# Mutating an antibody Fv against an XRE family transcriptional regulator

The target, an XRE family transcriptional regulator from Actinomycetota: MASSEHRIVSRLGEVLDERQMTLTELSHATGLTMANLSILKNGHAKAVRFSSLTLICDALKCTPADLLDIAPRR

The starting Fv, numbered sequentially along each chain: VH: EVQLVESGGGLVQPGGSLRLSCAASGFTLSTATIHWVRQAPGKGLEWVASIRAKYGMTYYADSVKGRFTISADTSKNTAYLQMNSLRAEDTAVYYCARLHRLPSPYGSAALVYWGQGTLVTVSS VL: DIQMTQSPSSLSASVGDRVTITCRASQSIGNSLAWYQQKPGKAPKLLIYSADTLQSGVPSRFSGSRSGTDFTLTISSLQPEDFATYYCQQYNRRSKRVTFGQGTKVEIK

The predicted pose of the binder on its target:
Amino acid sequence: MASSEHRIVSRLGEVLDERQMTLTELSHATGLTMANLSILKNGHAKAVRFSSLTLICDALKCTPADLLDIAPRR
Amino acid sequence: EVQLVESGGGLVQPGGSLRLSCAASGFTLSTATIHWVRQAPGKGLEWVASIRAKYGMTYYADSVKGRFTISADTSKNTAYLQMNSLRAEDTAVYYCARLHRLPSPYGSAALVYWGQGTLVTVSS
Amino acid sequence: DIQMTQSPSSLSASVGDRVTITCRASQSIGNSLAWYQQKPGKAPKLLIYSADTLQSGVPSRFSGSRSGTDFTLTISSLQPEDFATYYCQQYNRRSKRVTFGQGTKVEIK
């Protein structure tokens, strides 16, 4: 949506591949739903709870900065 | 098995152009960030450019900005370095490498997988 | 921008020696430093990431440490296959720039 446009991009897919971890395994390790993780992985999330970020970072042994980035302005 | 294979190196005159390829196997390029790193004969490593293939986000060293273009074709699982307006100081072995964000409380990143390199010689 | 000053530029050593290579960052980079080994005609190989963490498959005689902005790669007992050039590397998360030290060539005495 134009009013909710943002430049935040997700690195969850990259980190999962680097850790050789599946989305299903992450769901089990964090207790987060597959649907919520999939939206974050694919870059379609409009928001993410800090509690969810903490669980993901603990499971992947990473920081929020490893999971999220910002694309340059056009 | 993860592999990166560079190709397209050769001899070119100053002011010329050359396109290097980095063919990836054992992983999907759309889940990766690819870097080009070069090494002039007898010299150290110099970072050139990177691309995050999924989003087409590109970054360049100042020495090549405006002359080189990094790109990716995820359907061919291949990254490219288009080198224009080549100069003698661009003579080097060019490596492609995959960046990993490795497990760390500090957000560490390193180039884990490297190709074997392709030689570019810019000479009259 | 962050500069990485590596020393020495070269050293001569014998098999069995303890070898120490240092890299100094021009500003604080935390533990965001990696070490690579490169043999002639070959691509670099990652040895150490996050200043002190051994990459999978790397022999335990390699170790890394940090004190402030000073980083050290140590080879506890040099082996014949360790004669190579070593590079430190910093990654800037904001600019996405990669910076290498100048390299240290370890040669047979």

All structures and outcomes here are computed predictions, and none has been tested experimentally.

## 1. VH Met57→Leu/Tyr59→Trp/Pro103→Asp

In CDR-H2, VH Met57 lies against target Val9, Ala71 and Pro72, and VH Tyr59 grazes Pro72. VH Pro103, in CDR-H3, rests on target Arg19.

When these mutations are introduced, the predicted complex is far weaker, so the starting design remains the incumbent. The variant has no reliable placement on the target, leaving no contacts to explain the loss.

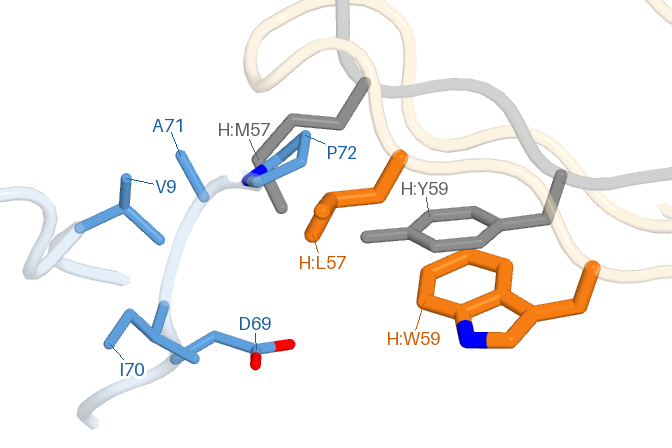
VH Met57→Leu/Tyr59→Trp near target Val9, Ala71 and Pro72, with old side chains in gray, new ones in orange and target residues in blue. These views use one predicted model apiece and draw its polar contacts as dashes; the text follows the consensus of the predictions, so the two can differ.

## 2. VH Arg101→Phe

This CDR-H3 arginine presses against target Arg11 and Asp66, which puts its positive charge beside that of Arg11. It also makes backbone hydrogen bonds with target Glu18 and Arg19.

With VH Arg101→Phe, the binder is predicted to grip the target better, and this becomes the incumbent. The ring keeps the packing and backbone bonds, although VH Thr33 loses a hydrogen bond to target Glu14. The likely gain is that a flat, neutral side chain fills the site without repelling Arg11.

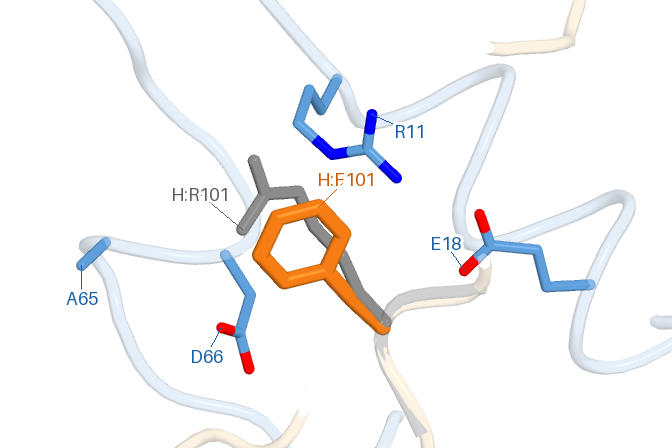
VH Arg101→Phe among target Arg11, Glu18 and Asp66.

## 3. VH Thr31→Glu/Arg52→Tyr/His100→Phe

VH Thr31, in CDR-H1, touches target Asp17, and VH His100, in CDR-H3, touches target Glu18. VH Arg52, in CDR-H2, salt-bridges target Glu14 and hydrogen-bonds to the Ser10 backbone, but sits against the positive Arg11.

With these changes, the modelled binder holds the target more firmly, and all three are carried forward. VH Glu31 adds contact with target Gly13 and a salt bridge to Lys41. VH Tyr52 keeps the Ser10 bond while covering target Val9, Arg11 and Glu14, and VH Phe100 stays on Glu18. VH Thr33 also gains hydrogen bonds to Arg11 and Glu14. Better charge matching may help, but no single mutation can be credited.

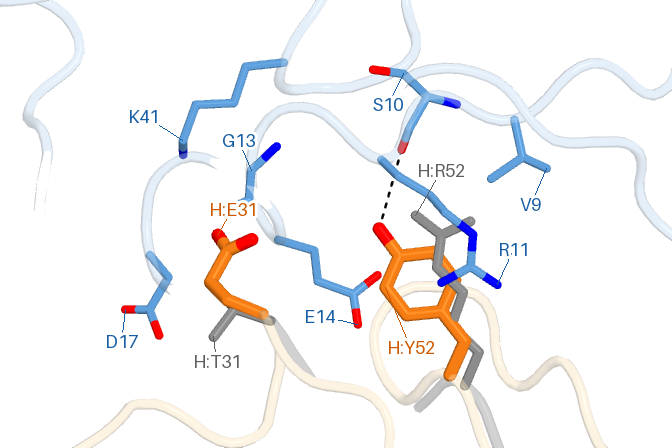
VH Arg52→Tyr/Thr31→Glu with target Ser10, Arg11, Glu14 and Lys41.

## 4. VH Phe101→Leu/VL Arg93→Tyr/VL Lys96→Val

VH Phe101 contacts target Arg11, Glu14 and Asp66. In CDR-L3, VL Arg93 contacts target Ala65 and salt-bridges Asp66, while VL Lys96 pairs with target Asp69.

Against the incumbent, this set is predicted to make a poorer binder and is dropped. VH Leu101 trades Glu14 for target Val15, and VH Tyr52 swaps its Ser10 bond for bonds to Arg11 and Asp69. VL Tyr93 hydrogen-bonds to Asp66, and VL Val96 hardly reaches Asp69. Losing the salt bridges to this acidic patch is a plausible cost.

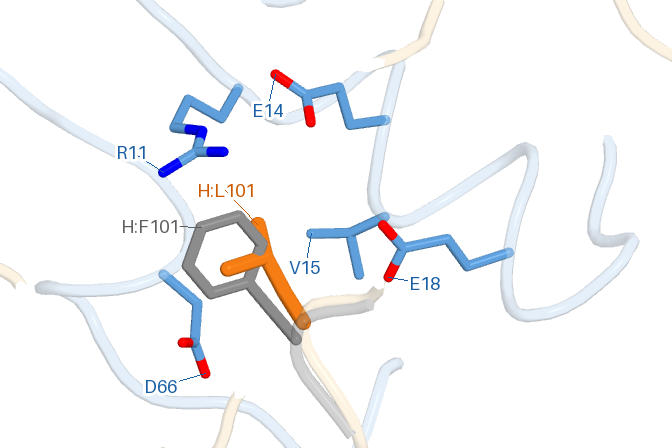
VH Phe101→Leu among target Arg11, Glu14, Val15 and Asp66.

## 5. VH Glu31→Tyr/Tyr52→His/Met57→Tyr

VH Glu31 pairs with target Lys41, VH Tyr52 spans target Val9 to Glu14, and VH Met57 lies on target Val9 and Ala71.

Binding drops sharply in the model, so the incumbent stays. VH Tyr31 keeps only target Asp17. VH His52 hydrogen-bonds to Arg11 and Glu14 but gives up the packing and the Ser10 bond, which passes to VH Tyr55. VH Tyr57 adds target Pro72, apparently too little to offset the losses.

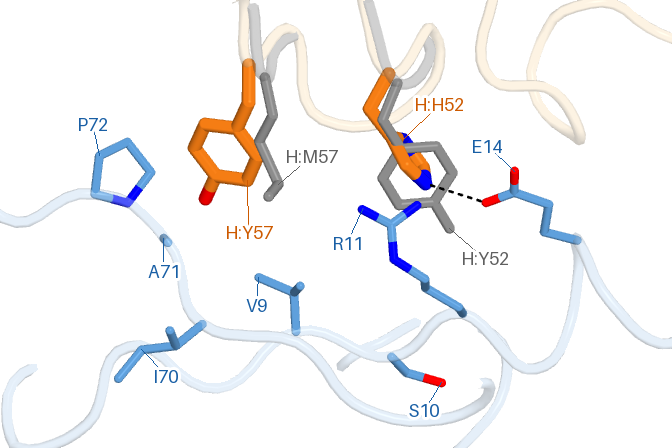
VH Met57→Tyr/Tyr52→His near target Val9, Arg11, Glu14 and Pro72.

## 6. VH Tyr52→Phe/Tyr59→Pro/Pro103→Leu/VL Arg93→Ile

VH Tyr52 bonds to the target Ser10 backbone, VH Tyr59 brushes target Ile70 and Pro72, and VH Pro103 meets target Arg19. VL Arg93 pairs with target Asp66.

These mutations leave the predicted hold much looser, and none is kept. The binder shifts on the target. VH Phe52 lacks the hydroxyl for the Ser10 bond, VH Pro59 makes no lasting contact, and VL Ile93 cannot form a salt bridge. VH Leu103 leaves Arg19 and makes a backbone bond with Asp66. Moving prolines can reshape loops, which may contribute to the shift.

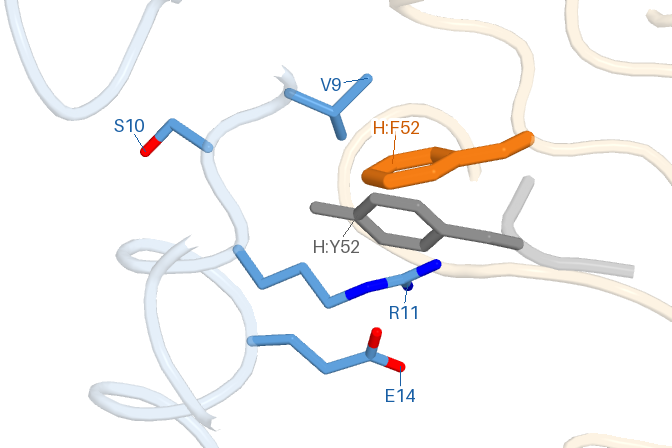
VH Tyr52→Phe beside target Val9, Ser10, Arg11 and Glu14.

## 7. VH Glu31→Thr/Ala32→Leu/Phe100→Ile/Phe101→His

In CDR-H1, VH Glu31 reaches target Gly13, Asp17 and Lys41, while VH Ala32 skims target Glu14. VH Phe100 covers target Glu18, and VH Phe101 meets target Arg11, Glu14 and Asp66.

When this set is introduced, the computed complex is weaker, and the incumbent stands. VH Thr31 and Leu32 make only glancing contact, while VH Ile100 stays on Glu18. VH His101 gains a hydrogen bond to Glu18 but leaves Arg11. That lost packing and the missing Lys41 salt bridge could each matter.

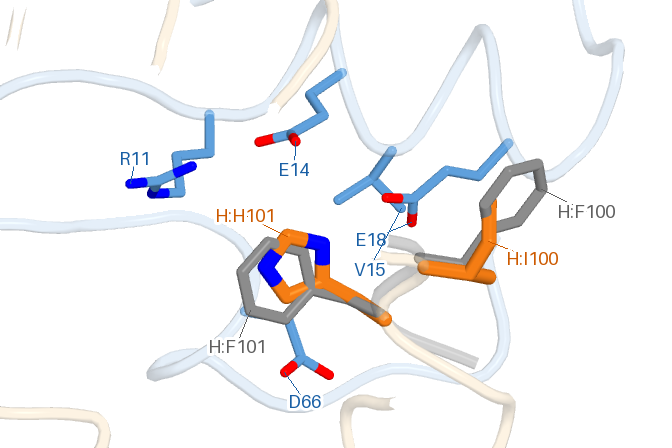
VH Phe101→His/Phe100→Ile near target Arg11, Glu14, Glu18 and Asp66.

## 8. VH Phe27→Val/Met57→Val/Pro103→Gln

VH Phe27, in CDR-H1, only grazes target Asp17. VH Met57 contacts target Val9 and Ala71, and VH Pro103 contacts target Arg19.

With these mutations, the binder is expected to grip far worse, so they are discarded. VH Val27 remains peripheral, and the short VH Val57 loses Val9. VH Gln103 touches target Arg19 and Lys61, but neighboring VH Ser104 loses its backbone bond to Lys61. This suggests that the proline helps position the loop, though the other mutations may share the blame.

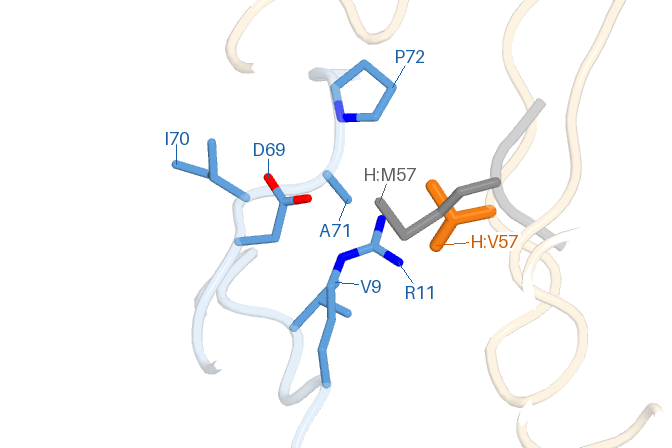
VH Met57→Val near target Val9, Ala71 and Pro72.

## 9. VH Ile34→Met/Tyr52→Arg/VL Ser32→Asp

Neither VH Ile34 (CDR-H1) nor VL Ser32 (CDR-L1) has a stable target contact. VH Tyr52 covers target Val9, Arg11 and Glu14 and bonds to the Ser10 backbone.

With this combination, the modelled binder holds about as firmly, and the incumbent is retained. VH Met34 and VL Asp32 stay off the target. VH Arg52 keeps the Ser10 bond and restores the Glu14 salt bridge, perhaps offsetting its repulsion from Arg11. Tyrosine here may therefore not have been the main gain in variant 3.

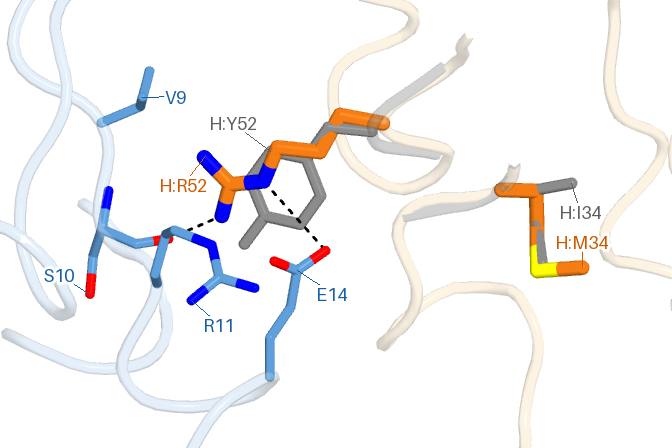
VH Tyr52→Arg/Ile34→Met with target Ser10, Arg11 and Glu14.

## 10. VH Leu29→Phe/Tyr55→Val/Leu99→Phe/VL Ser32→Gly

VH Leu29 (CDR-H1) and VL Ser32 have no persistent target contact. VH Tyr55 (CDR-H2) lies on target Val9, and VH Leu99 (CDR-H3) brushes target Glu14 and Glu18.

Against the incumbent, this variant is predicted to be a better binder, and it takes over with all four mutations. Their own contacts explain little: VH Val55 still meets Val9, VH Phe99 touches lightly, and the other two stay off the target. However, unmutated VH Thr28 now nestles against target Asp17 and hydrogen-bonds to it, while VH Glu31 leaves that residue. A small rearrangement of CDR-H1 may be responsible.

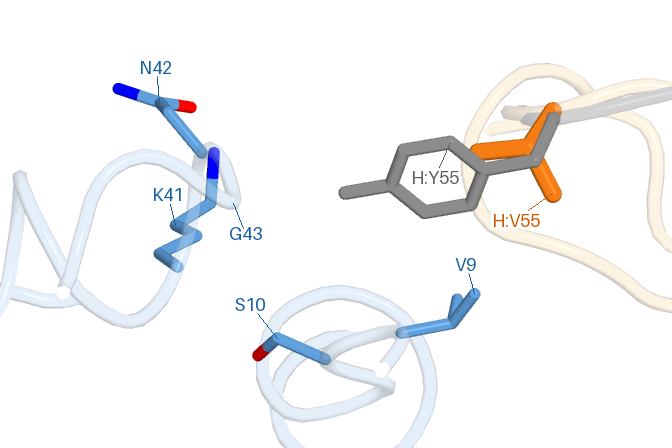
VH Tyr55→Val near target Val9, Ser10 and Lys41.

## 11. VH Phe100→Gly

The ring of VH Phe100 rests against Glu18, on a target helix.

Binding falls in the model, so phenylalanine stays. Glycine scarcely reaches Glu18. As this is the only mutation, the side chain evidently matters, probably by covering the glutamate's aliphatic stem or steadying CDR-H3.

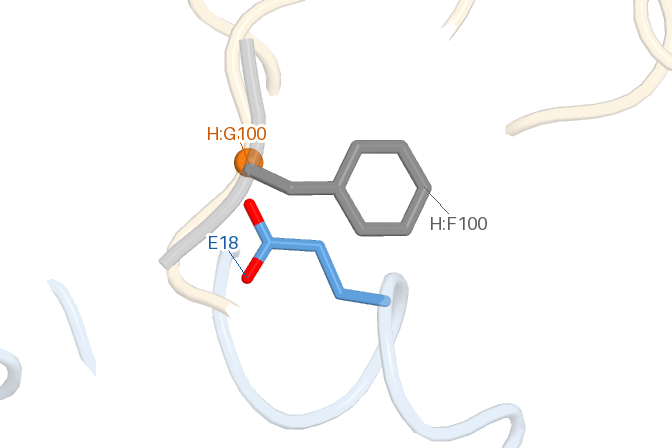
VH Phe100→Gly beside target Glu18.

## 12. VH Arg98→Asn/Phe101→Arg/Leu102→Phe

In CDR-H3, VH Arg98 salt-bridges target Asp17, and VH Phe101 sits among target Arg11, Glu14, Val15 and Asp66. VH Leu102 skims target Arg19 and Lys61.

These mutations leave the computed hold much looser and are not kept. VH Asn98 loses Asp17, as does VH Thr28, and VH Phe102 remains marginal. VH Arg101 gains salt bridges to target Glu14 and Glu18 but again sits near Arg11. The new ion pairs seem unable to pay for that repulsion and the abandoned Asp17.

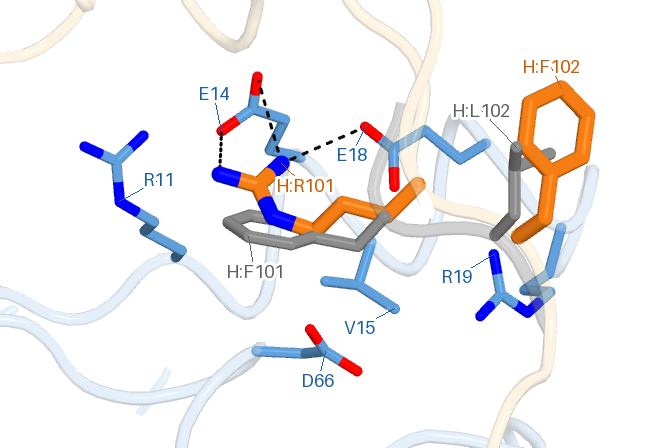
VH Phe101→Arg/Leu102→Phe near target Arg11, Glu14, Glu18 and Arg19.

## 13. VH Tyr52→Trp/Phe99→His/Phe100→Arg/VL Arg93→Asn

VH Tyr52 bonds to the target Ser10 backbone, VH Phe99 lightly touches target Arg11, Glu14 and Glu18, and VH Phe100 covers Glu18. VL Arg93 pairs with target Asp66.

When these are introduced, the predicted complex is far weaker, and the incumbent remains. VH Trp52 loses the Ser10 bond and Glu14, VH Met57 slips off target Val9, and VL Asn93 loses Asp66. VH His99 stays peripheral. VH Arg100 does salt-bridge Glu18, but this is apparently outweighed.

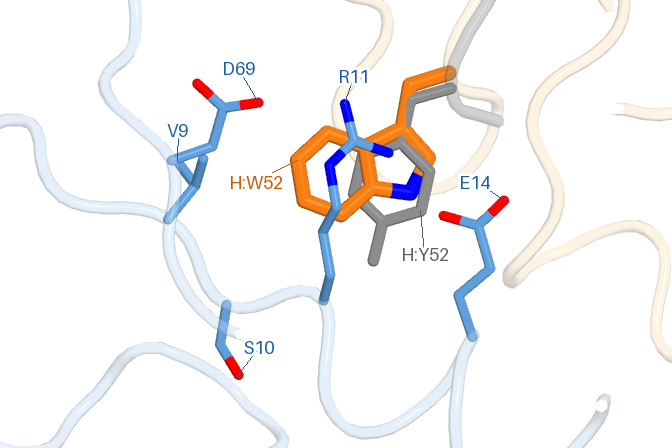
VH Tyr52→Trp beside target Val9, Ser10, Arg11 and Glu14.

## 14. VH Tyr52→Val/Phe100→Trp/Pro103→Val/Tyr106→Phe

VH Tyr52 spans target Val9 to Glu14. In CDR-H3, VH Phe100 and Pro103 rest on target Glu18 and Arg19, and VH Tyr106 grazes target Thr63.

With this set, the binder is predicted to grip far worse, and the incumbent is unchanged. No dependable binding arrangement emerges, so contacts cannot identify the cause. Valine at VH 52 would, however, be unable to make tyrosine's side-chain hydrogen bond.

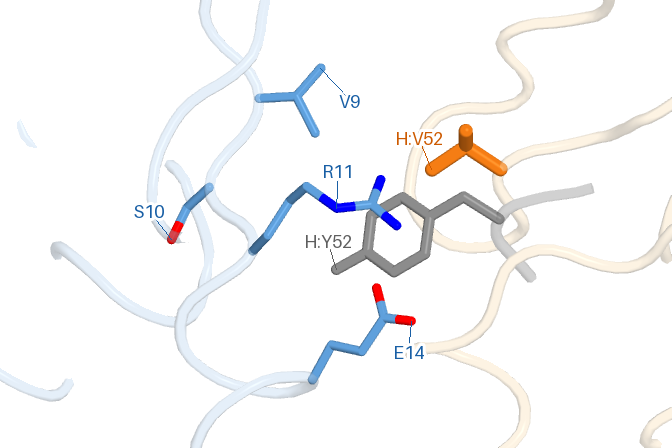
VH Tyr52→Val near target Val9, Ser10, Arg11 and Glu14.

## 15. VH Ser104→Thr

VH Ser104, in CDR-H3, hydrogen-bonds to target Lys61, backbone to backbone.

With VH Ser104→Thr, the modelled binder holds about as firmly, so serine is retained. Threonine makes the same bond, and its extra methyl presumably matters little to a main-chain interaction.

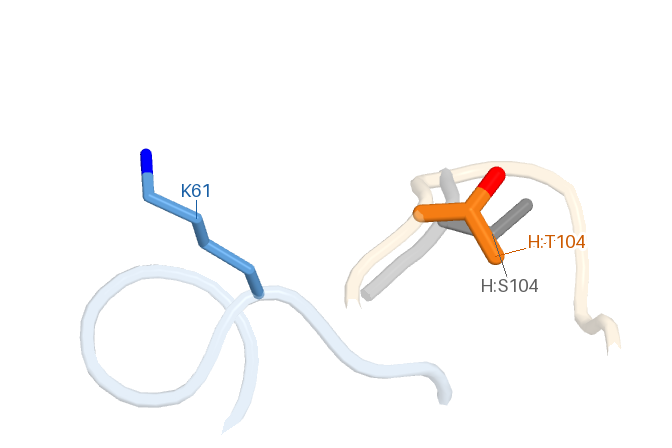
VH Ser104→Thr beside target Lys61.

## 16. VH Glu31→Trp/Arg98→Thr/Phe100→Tyr/Leu102→Phe

VH Glu31 and Arg98 salt-bridge target Lys41 and Asp17, respectively. VH Phe100 covers target Glu18, and VH Leu102 brushes target Arg19 and Lys61.

Against the incumbent, this set is predicted to make a far poorer binder and is dropped. The variant cannot be placed on the target with confidence. Removing the charges behind those salt bridges is a reasonable suspect, but no contacts are available to confirm it.

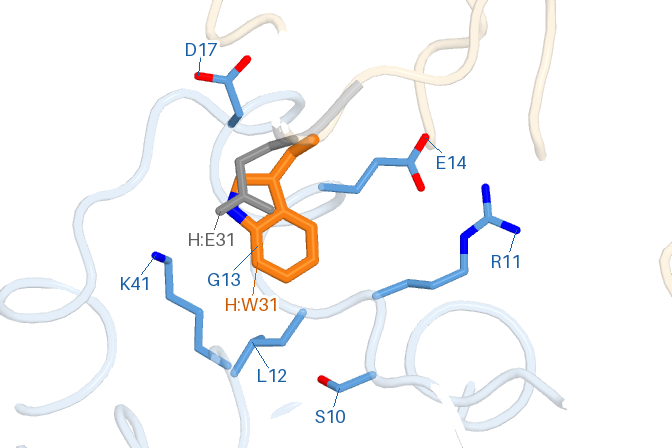
VH Glu31→Trp, laid onto the earlier design's pose, near target Gly13, Asp17 and Lys41.

## The best design and what this target wants

Variant 10 is the best overall, with a confidently modelled interface and far better predicted binding than the start. It carries VH Leu29→Phe/Thr31→Glu/Arg52→Tyr/Tyr55→Val/Leu99→Phe/His100→Phe/Arg101→Phe and VL Ser32→Gly.

Its sequence: VH: EVQLVESGGGLVQPGGSLRLSCAASGFTFSEATIHWVRQAPGKGLEWVASIYAKVGMTYYADSVKGRFTISADTSKNTAYLQMNSLRAEDTAVYYCARFFFLPSPYGSAALVYWGQGTLVTVSS VL: DIQMTQSPSSLSASVGDRVTITCRASQSIGNGLAWYQQKPGKAPKLLIYSADTLQSGVPSRFSGSRSGTDFTLTISSLQPEDFATYYCQQYNRRSKRVTFGQGTKVEIK

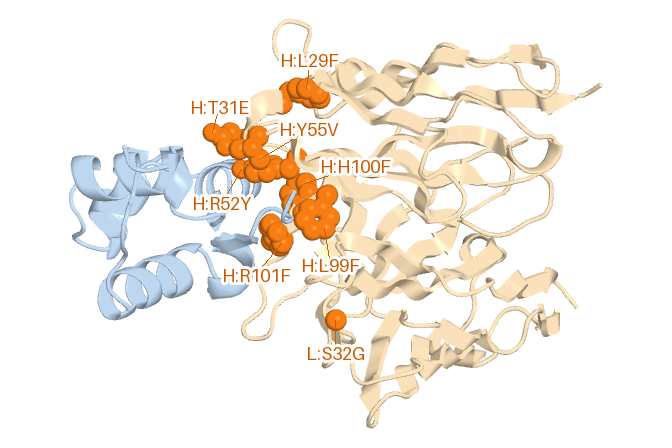
The final complex, with the target in pale blue, the binder in pale orange and side chains that differ from the start as orange spheres.

The predictions most clearly favor phenylalanine over arginine at VH 101, beside target Arg11, and phenylalanine over glycine at VH 100, against target Glu18. Single mutations support both. Serine and threonine serve about equally at VH 104, where the backbone makes the contact.

The remaining preferences are less certain because they come from combined mutations. The predictions favor tyrosine or arginine at VH 52, both able to reach the target Ser10 backbone, and methionine at VH 57 against target Val9 and Ala71. They also favor complementary charges: VH Glu31 for target Lys41, VH Arg98 for Asp17, VL Arg93 for Asp66 and VL Lys96 for Asp69. VH Thr28 and Thr33 supply hydrogen bonds to target Asp17 and to Arg11 and Glu14, respectively.

The things to avoid, on these predictions, are a positive charge at VH 101, removing those salt bridges, and replacing VH Met57 or Pro103. Every variant that changes either of those last two residues is predicted to bind far worse, though always with other mutations present.